Mutating a nanobody against a DUF177 domain-containing protein

The target is a DUF177 domain-containing protein from the Bacteroidota/Chlorobiota group.

Target sequence: MLKILVKGIKDGEYDIDISSPVSEIEGFFPEFFGDVRFRGKLRILGKRYTVEGIAECEAHLICDLSLEEYTETISVQISSSFYANNELYFSLKGISEELRETPEHIIHEDDKYIDISEDVRQELAIHLPMKRIAPHYRGKSFEDIYPQFSAERPKNAKNKEIDERWSALKKLKNKN

Starting nanobody, numbered sequentially along the chain: EVQLVESGGGLVQAGGSLRLSCVASGIRSHFFNAAWYRQPPGNERDWVATIQQQYTFYADSVKGRFTVSRDNAKNTLYLQMNSLEPEDTATYYCWDADRDIWGQGTLVTVSS

Predicted structure:
């Protein structure tokens, strides 16, 4: 859990560097592994808390081109706001977070922690790459990596028909 | 049952240093989330410093002079207090945030 101990802490700005195993955060995508780390600032002004910074986690990915496994560090900007108010907290209890019209997380005034785990999880999830190419294959085509599928060039072919067959086969391979 | 015991308090001259210790009885499988508070004579208990994982927070009045740290192998929380001032005179308490338990306190007196 990415929790920040805030009870008793006075108004001000504080540097944050916290980590959590991804296994401790419910709903983390399976590509993510090890620890998620957040580094940033906590700002406290009265009953309002803001957390801004960078969250990072390693992702275990499979290359779309070569099918090899590789890892990539996913880094995301986090901006989370909290308001400690007992009246709002209890009036919103039992209402889905998605149905609430507040721009801030509403917490109990006696809460010891503020929790950024869900905001970090969601932001990391939407930043997973859709196109997954291992680093050393970037900028390469399927045929560059697997030259055996380039098809044999006709040794004596200047025939338009043969050239068209090779071109069509090449187009099919490059669509992978 | 977990208990916290502070030690290292005493009388010190202004400008001097002290190191407070807070020993937890028992063994924890998790990291400490902890803080130091102090209660000056005749006043309310006031926050001094917090430690959680790799980060520390300090009250403005102690920034640059006090350092909180811990030794997980010894289940001990420390407060290094340098450049002590008479207004630092207080009973110092450690607090285990996860268990919501307090130590008995250790008195620090800073004379002019």
């Amino acid at each position: 859990m990415l929790k920040i101990l805030v009870k008793g802490i006075k108004d001000g700005e504080y540097d944050i560097d916290i980590s959590s195993p991804v296994s401790e955060i419910e709903g983390f995508f399976p590509e993510f592994f090890g620890d998620v780390r957040f580094r940033g600032k906590l700002r406290i002004l009265g009953k309002r808390y803001t957390v801004e910074g960078i969250a990072e986690c390693e992702a275990h990915l499979i290359c779309d081109l070569s099918l090899e496994e590789y890892t990539e560090t996913i880094s995301v900007q986090i901006s989370s706001s909290f308001y400690a108010n007992n009246e709002l907290y209890f009036s919103l209890k039992g209402i889905s977070e998605e149905l609430r019209e507040t721009p801030e997380h509403i917490i109990h005034e006696d809460d010891k922690y503020i929790d950024i785990s869900e905001d970090v999880r969601q932001e990391l999830a939407i930043h997973l790459p859709m196109k997954r190419i291992a680093p050393h294959y970037r900028g390469k085509s399927f045929e560059d990596i697997y030259p055996q599928f380039s098809a044999e060039r006709p040794k004596n072919a200047k025939n338009k028909e043969i050239d068209e067959r090779w071109s069509a086969l090449k187009k099919l391979k490059n669509k992978n | 049952e977990v208990q916290l015991v502070e030690s290292g308090g005493g009388l010190v001259q202004a400008g001097g240093s002290l190191r407070l210790s807070c020993v937890a009885s028992g063994i924890r499988s998790h990291f400490f989330n902890a803080a130091w508070y102090r209660q000056p004579p005749g006043n309310e208990r006031d926050w001094v410093a917090t430690i959680q994982q790799q980060y520390t927070f300090y009250a403005d009045s102690v920034k640059g002079r006090f350092t909180v740290s811990r030794d997980n192998a010894k289940n001990t929380l420390y407060l290094q207090m340098n450049s002590l001032e008479p207004e630092d005179t207080a009973t110092y308490y450690c607090w285990d945030a996860d268990r919501d338990i307090w130590g008995q306190g250790t008195l620090v007196t800073v004379s002019s």

All structures and outcomes here are computed predictions, judged at the binding interface, rather than measurements.

Suppose the binder takes Q54N in CDR2. Would that be an upgrade for binding?

Prediction: Yes, an upgrade. Q54 only grazes target D17 and S19, and the shorter asparagine makes no lasting contact. Binder F57 also loses its contact with target I4. These changes do not explain the gain, but Q54N is carried forward.

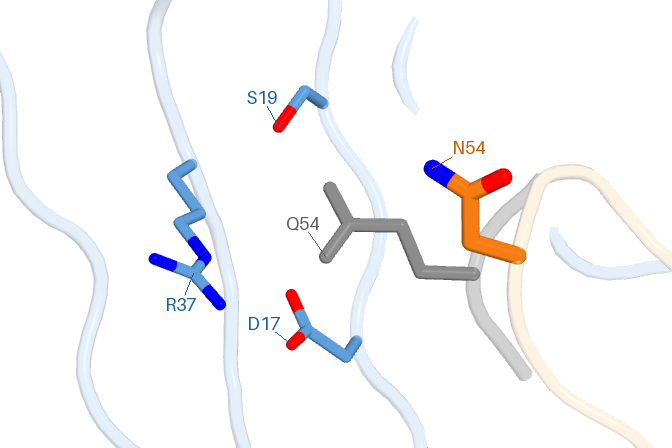
Q54N near target D17, S19 and R37, with the old side chain gray, the new one orange and target residues blue. Each close-up shows one of several predicted models, with close polar atoms joined by dashes; some don't hold up in repeat predictions, and the text doesn't count them.

Assume N33D is introduced in CDR1. Is binding predicted to drop?

Prediction: No, it rises, and N33D is kept. Aspartate preserves the hydrogen bond to target Y113 and also rests against that residue. Its charged carboxylate may be a better partner for the tyrosine hydroxyl than the neutral amide it replaces.

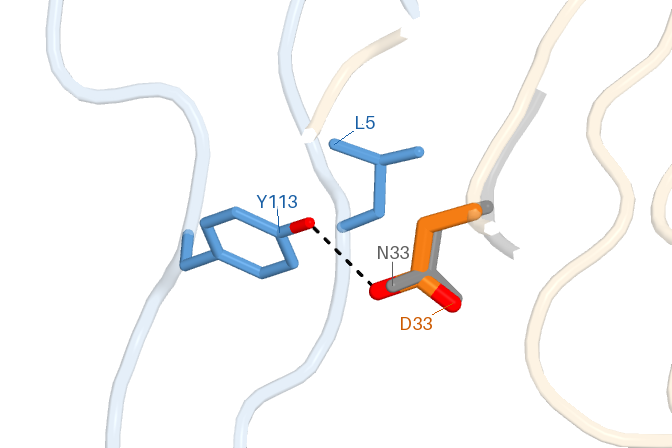
N33D beside target L5 and Y113.

If the CDR3 variant D100E were made, would it lose grip on the target?

Prediction: Yes, its grip would loosen. D100 hardly reaches target K7 and K112, whereas the longer glutamate lies against K112 and forms a salt bridge. The contacts leave the loss unexplained, though an exposed salt bridge may not repay the cost of immobilizing two flexible side chains.

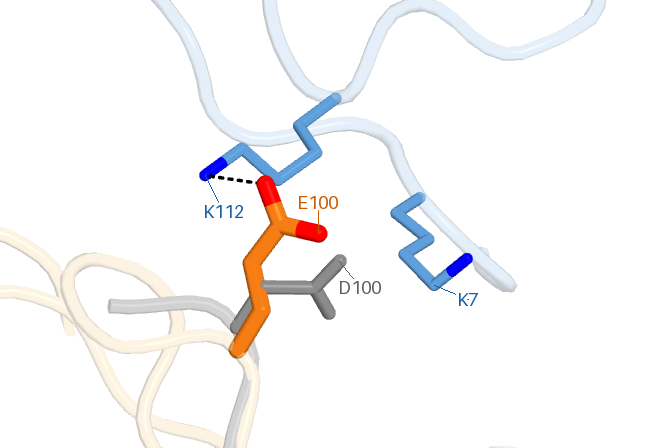
D100E beside target K7 and K112.

Is W95Q, in CDR3, an upgrade over the best design so far?

Prediction: No, it is a large downgrade. The broad tryptophan ring lies against target L5, K7 and K112, while glutamine holds none of them steadily. Binder Y37 also loses its hydrogen bond to the target K7 backbone, and binder A97 its backbone bond to target K112, suggesting that the ring supports nearby contacts.

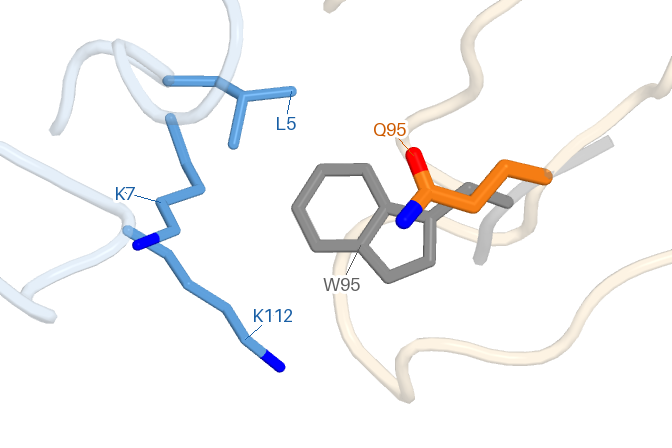
W95Q with target L5, K7 and K112.

Up, down or flat: how does T50V in CDR2 affect binding?

Prediction: Sharply down. Valine still touches target L5, but trades threonine's hydroxyl for a methyl, so the hydroxyl may matter. Nearby, binder Q52 slips off target I4, binder F57 leaves target I16, and binder Y55 gains contact with that isoleucine while losing its hydrogen bond to target D17.

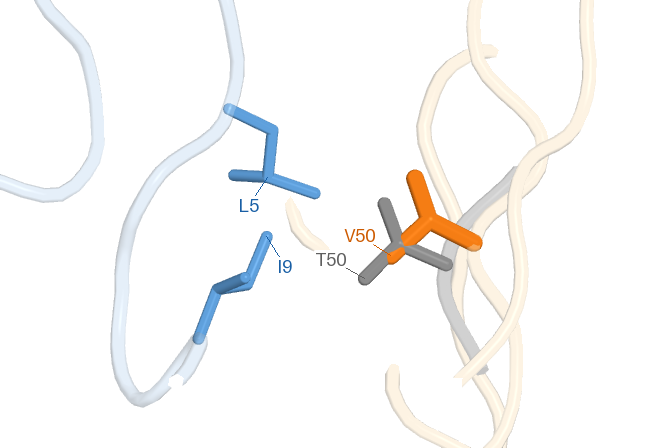
T50V with target L5 and I9.

Is Q52W, in CDR2, likely to make the binder stickier?

Prediction: No, likely far less sticky. Q52 hydrogen-bonds to the backbone of target K3 and L5 and touches I4, all in a strand. With tryptophan, no reliable binding arrangement emerges. The bulky ring probably cannot replace an amide that both donates and accepts hydrogen bonds.

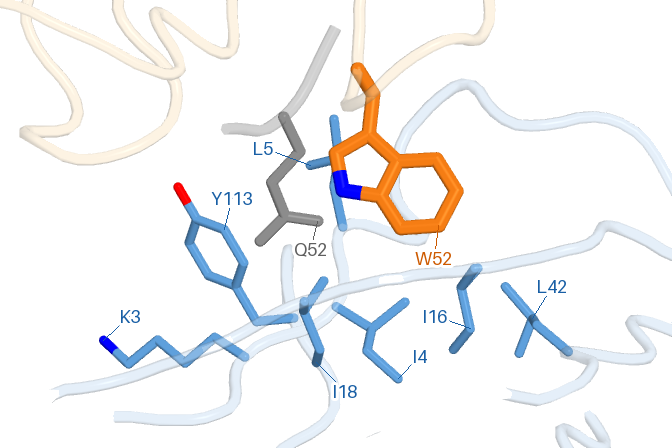
Q52W with nearby target residues, including K3, I4 and L5.

Suppose T50S is swapped in. Would that be an upgrade for binding?

Prediction: No, a downgrade. Serine keeps the hydroxyl but lacks the methyl, and only brushes target L5 and I9. Binder Y55 again exchanges its hydrogen bond to target D17 for contact with I16. Together with the valine result, this suggests that both of threonine's groups contribute.

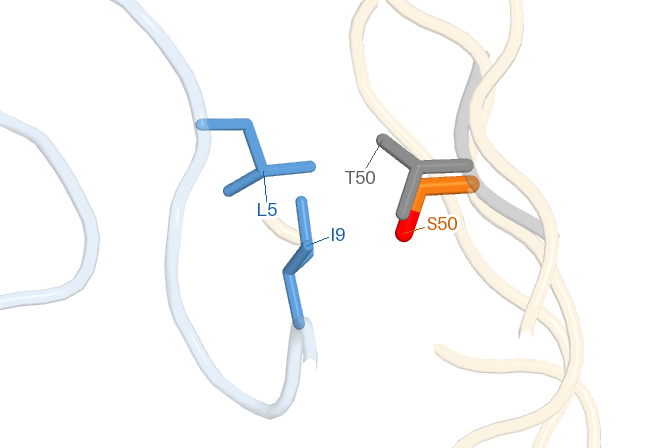
T50S with target L5 and I9.

Assume A97Q is introduced in CDR3. Is binding predicted to drop?

Prediction: Yes, steeply. A97 sits against target L5 and makes a backbone hydrogen bond with target K112. The glutamine variant cannot be placed on the target with confidence, perhaps because this spot has too little room for a long side chain.

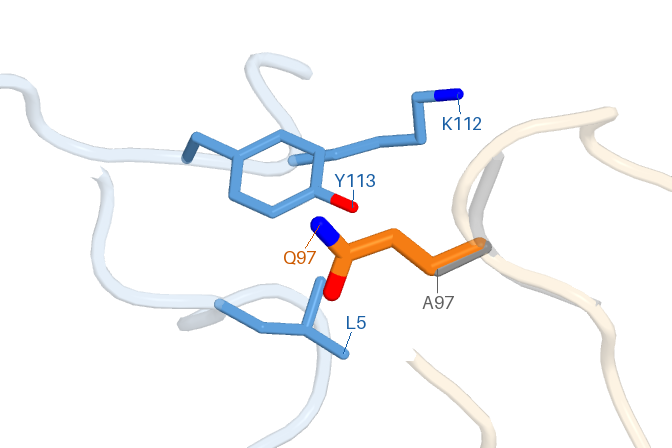
A97Q laid onto the earlier design's pose, with target L5, K112 and Y113.

If the D33T variant were made, would it lose grip on the target?

Prediction: Yes, its grip would loosen greatly. D33 both touches and hydrogen-bonds to target Y113, but threonine leaves the binder's placement uncertain. Its branched shape and shorter polar reach may serve that tyrosine less well than either aspartate or asparagine.

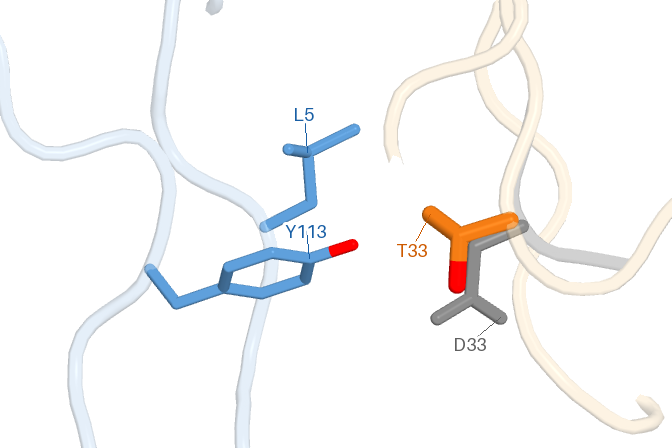
D33T beside target L5 and Y113.

Is Q52F an upgrade over the best design so far?

Prediction: No, it is a severe downgrade, with no dependable model of the complex. The phenylalanine side chain cannot supply glutamine's hydrogen bonds to the backbone of target K3 and L5, which plausibly accounts for the loss.

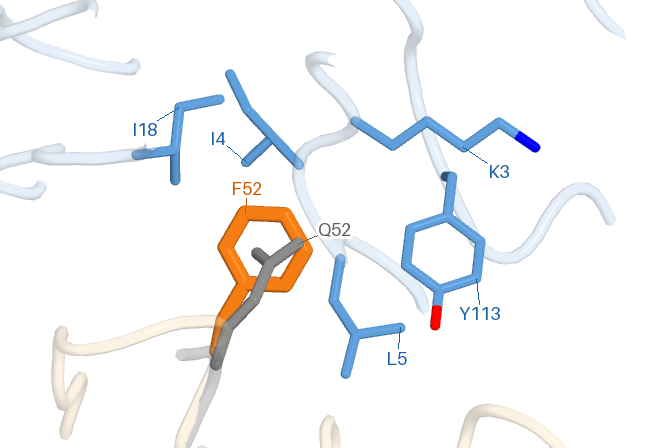
Q52F laid onto the earlier design's pose, with target K3, I4, L5, I18 and Y113.

Up, down or flat: how does A97G affect binding?

Prediction: Far down. Glycine retains the backbone hydrogen bond with target K112, but the contact with target L5 disappears along with alanine's methyl. That small hydrophobic contact appears valuable, and glycine may also make the loop floppier.

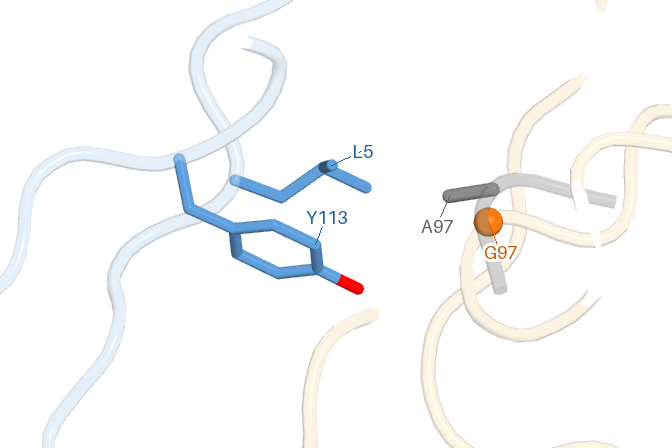
A97G beside target L5 and Y113.

Is D98E, in CDR3, likely to make the binder stickier?

Prediction: No, likely about unchanged, so D98 stays. Aspartate hydrogen-bonds to target Y113, while the longer glutamate only skims K112 and Y113. This particular bond therefore seems to contribute little.

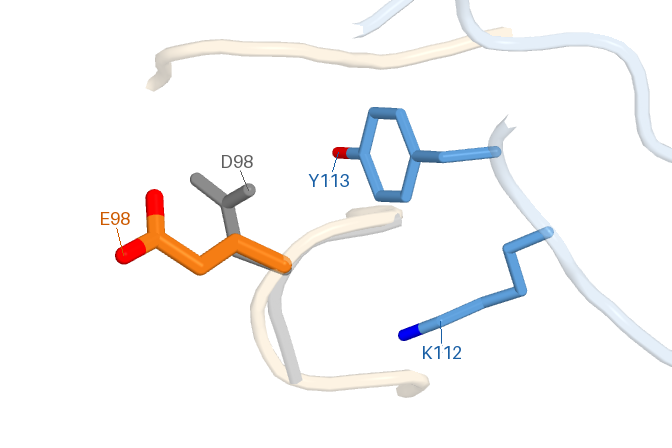
D98E beside target K112 and Y113.

Suppose W95Y is swapped in. Would that be an upgrade for binding?

Prediction: No, a downgrade. Tyrosine keeps the contact with target K7 but gives up L5 and K112. Binder W102 now reaches target K7, yet binder Q53 leaves target I18, and binder Y55 and D98 lose their hydrogen bonds to target D17 and Y113, respectively. A smaller ring seems to do part of tryptophan's job, and more of it than glutamine does.

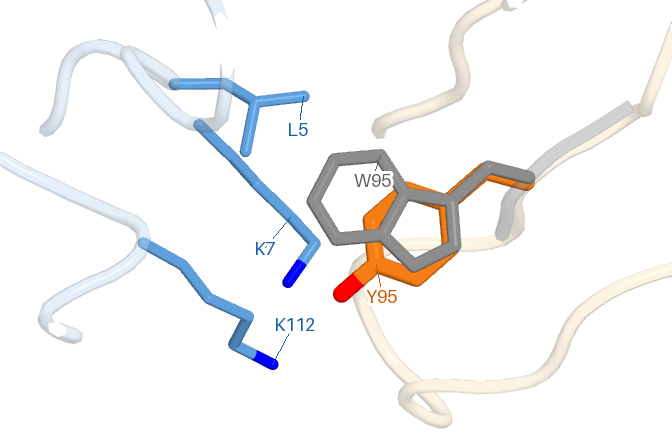
W95Y with target L5, K7 and K112.

Assume F57L is introduced in CDR2. Is binding predicted to drop?

Prediction: No, it rises, and F57L joins the best design so far. Leucine nestles against target Y14 and I16, as phenylalanine does, and may fit this hydrophobic patch more comfortably. Binder Y55 trades its hydrogen bond to target D17 for contact with I16, but that shift also accompanies the unfavorable T50 mutations, so it cannot alone explain the gain.

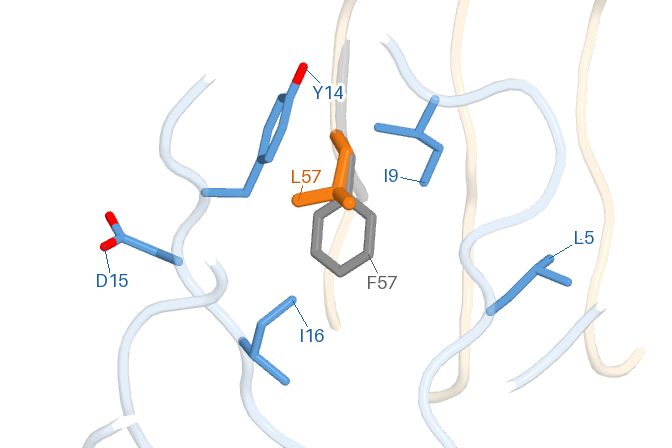
F57L with target L5, I9, Y14, D15 and I16.

If the A97T variant were made, would it lose grip on the target?

Prediction: Yes, its grip would loosen greatly. Threonine keeps alanine's contacts with target L5 and K112 and even adds a hydrogen bond to Y113. However, binder W95 loses contact with target L5, suggesting that the extra bulk disturbs packing worth more than the new bond.

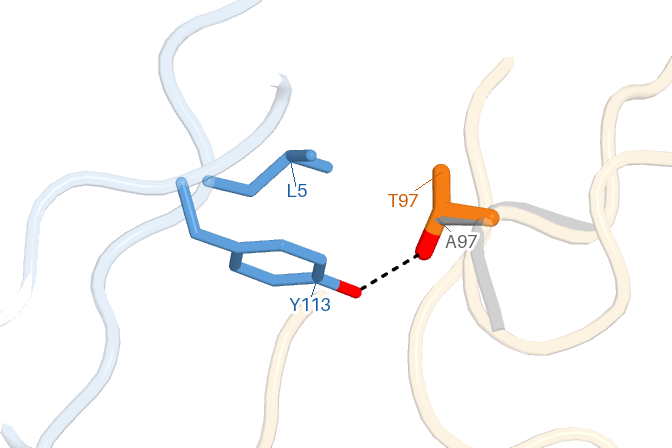
A97T beside target L5 and Y113.

Is Q52L an upgrade over the best design so far?

Prediction: No, it is a large downgrade, and how the variant would sit on the target is unresolved. Leucine is close to glutamine in size, but its side chain cannot hydrogen-bond to the backbone of target K3 and L5. Loss of the amide, more than added bulk, is thus the likely problem shared by all three replacements.

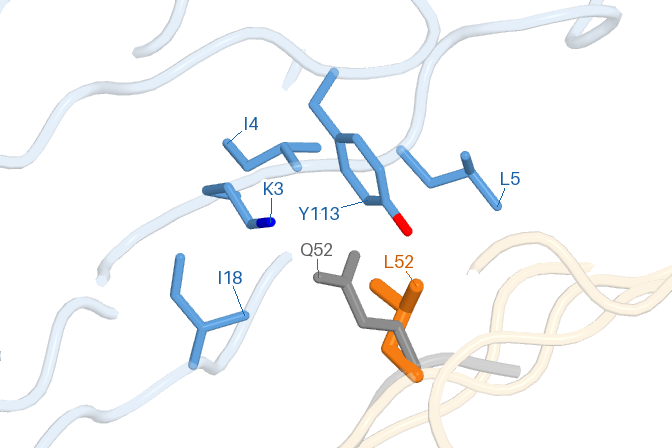
Q52L with target K3, I4, L5, I18 and Y113.

The best design overall is N33D+Q54N+F57L. It is predicted to bind far better than the starting nanobody, and its interface is modelled with confidence.

Final sequence: EVQLVESGGGLVQAGGSLRLSCVASGIRSHFFDAAWYRQPPGNERDWVATIQQNYTLYADSVKGRFTVSRDNAKNTLYLQMNSLEPEDTATYYCWDADRDIWGQGTLVTVSS

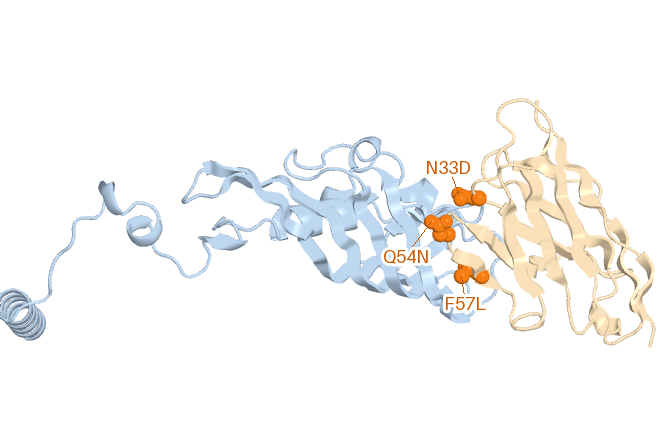
The final complex, with the target pale blue, the binder pale orange and the side chains of N33D+Q54N+F57L as orange spheres.

For this target, the predictions favor a close fit around its L5 and the neighboring backbone. On the binder, that means a glutamine amide at 52 for backbone hydrogen bonds, a broad tryptophan ring at 95, alanine's lone methyl at 97, and threonine's methyl and hydroxyl at 50. They also favor aspartate at 33 facing target Y113, leucine at 57 against target Y14 and I16, and, for unclear reasons, asparagine at 54. Position 98 accepts either acidic residue.

Other binder positions complete the modelled interface, though no variant tests them. Framework Y37, D46 and W47 cover the target loop from K7 to K10, including a salt bridge from binder D46 to target K10, while binder Q53 and Y55 line the target strand from I16 to S19.

The predictions argue against hydrophobic replacements at binder position 52, smaller side chains at 95, either growth or shrinkage at 97, valine or serine at 50, threonine at 33 and glutamate at 100. They favor preserving snug packing and backbone hydrogen bonds over simply adding another polar contact.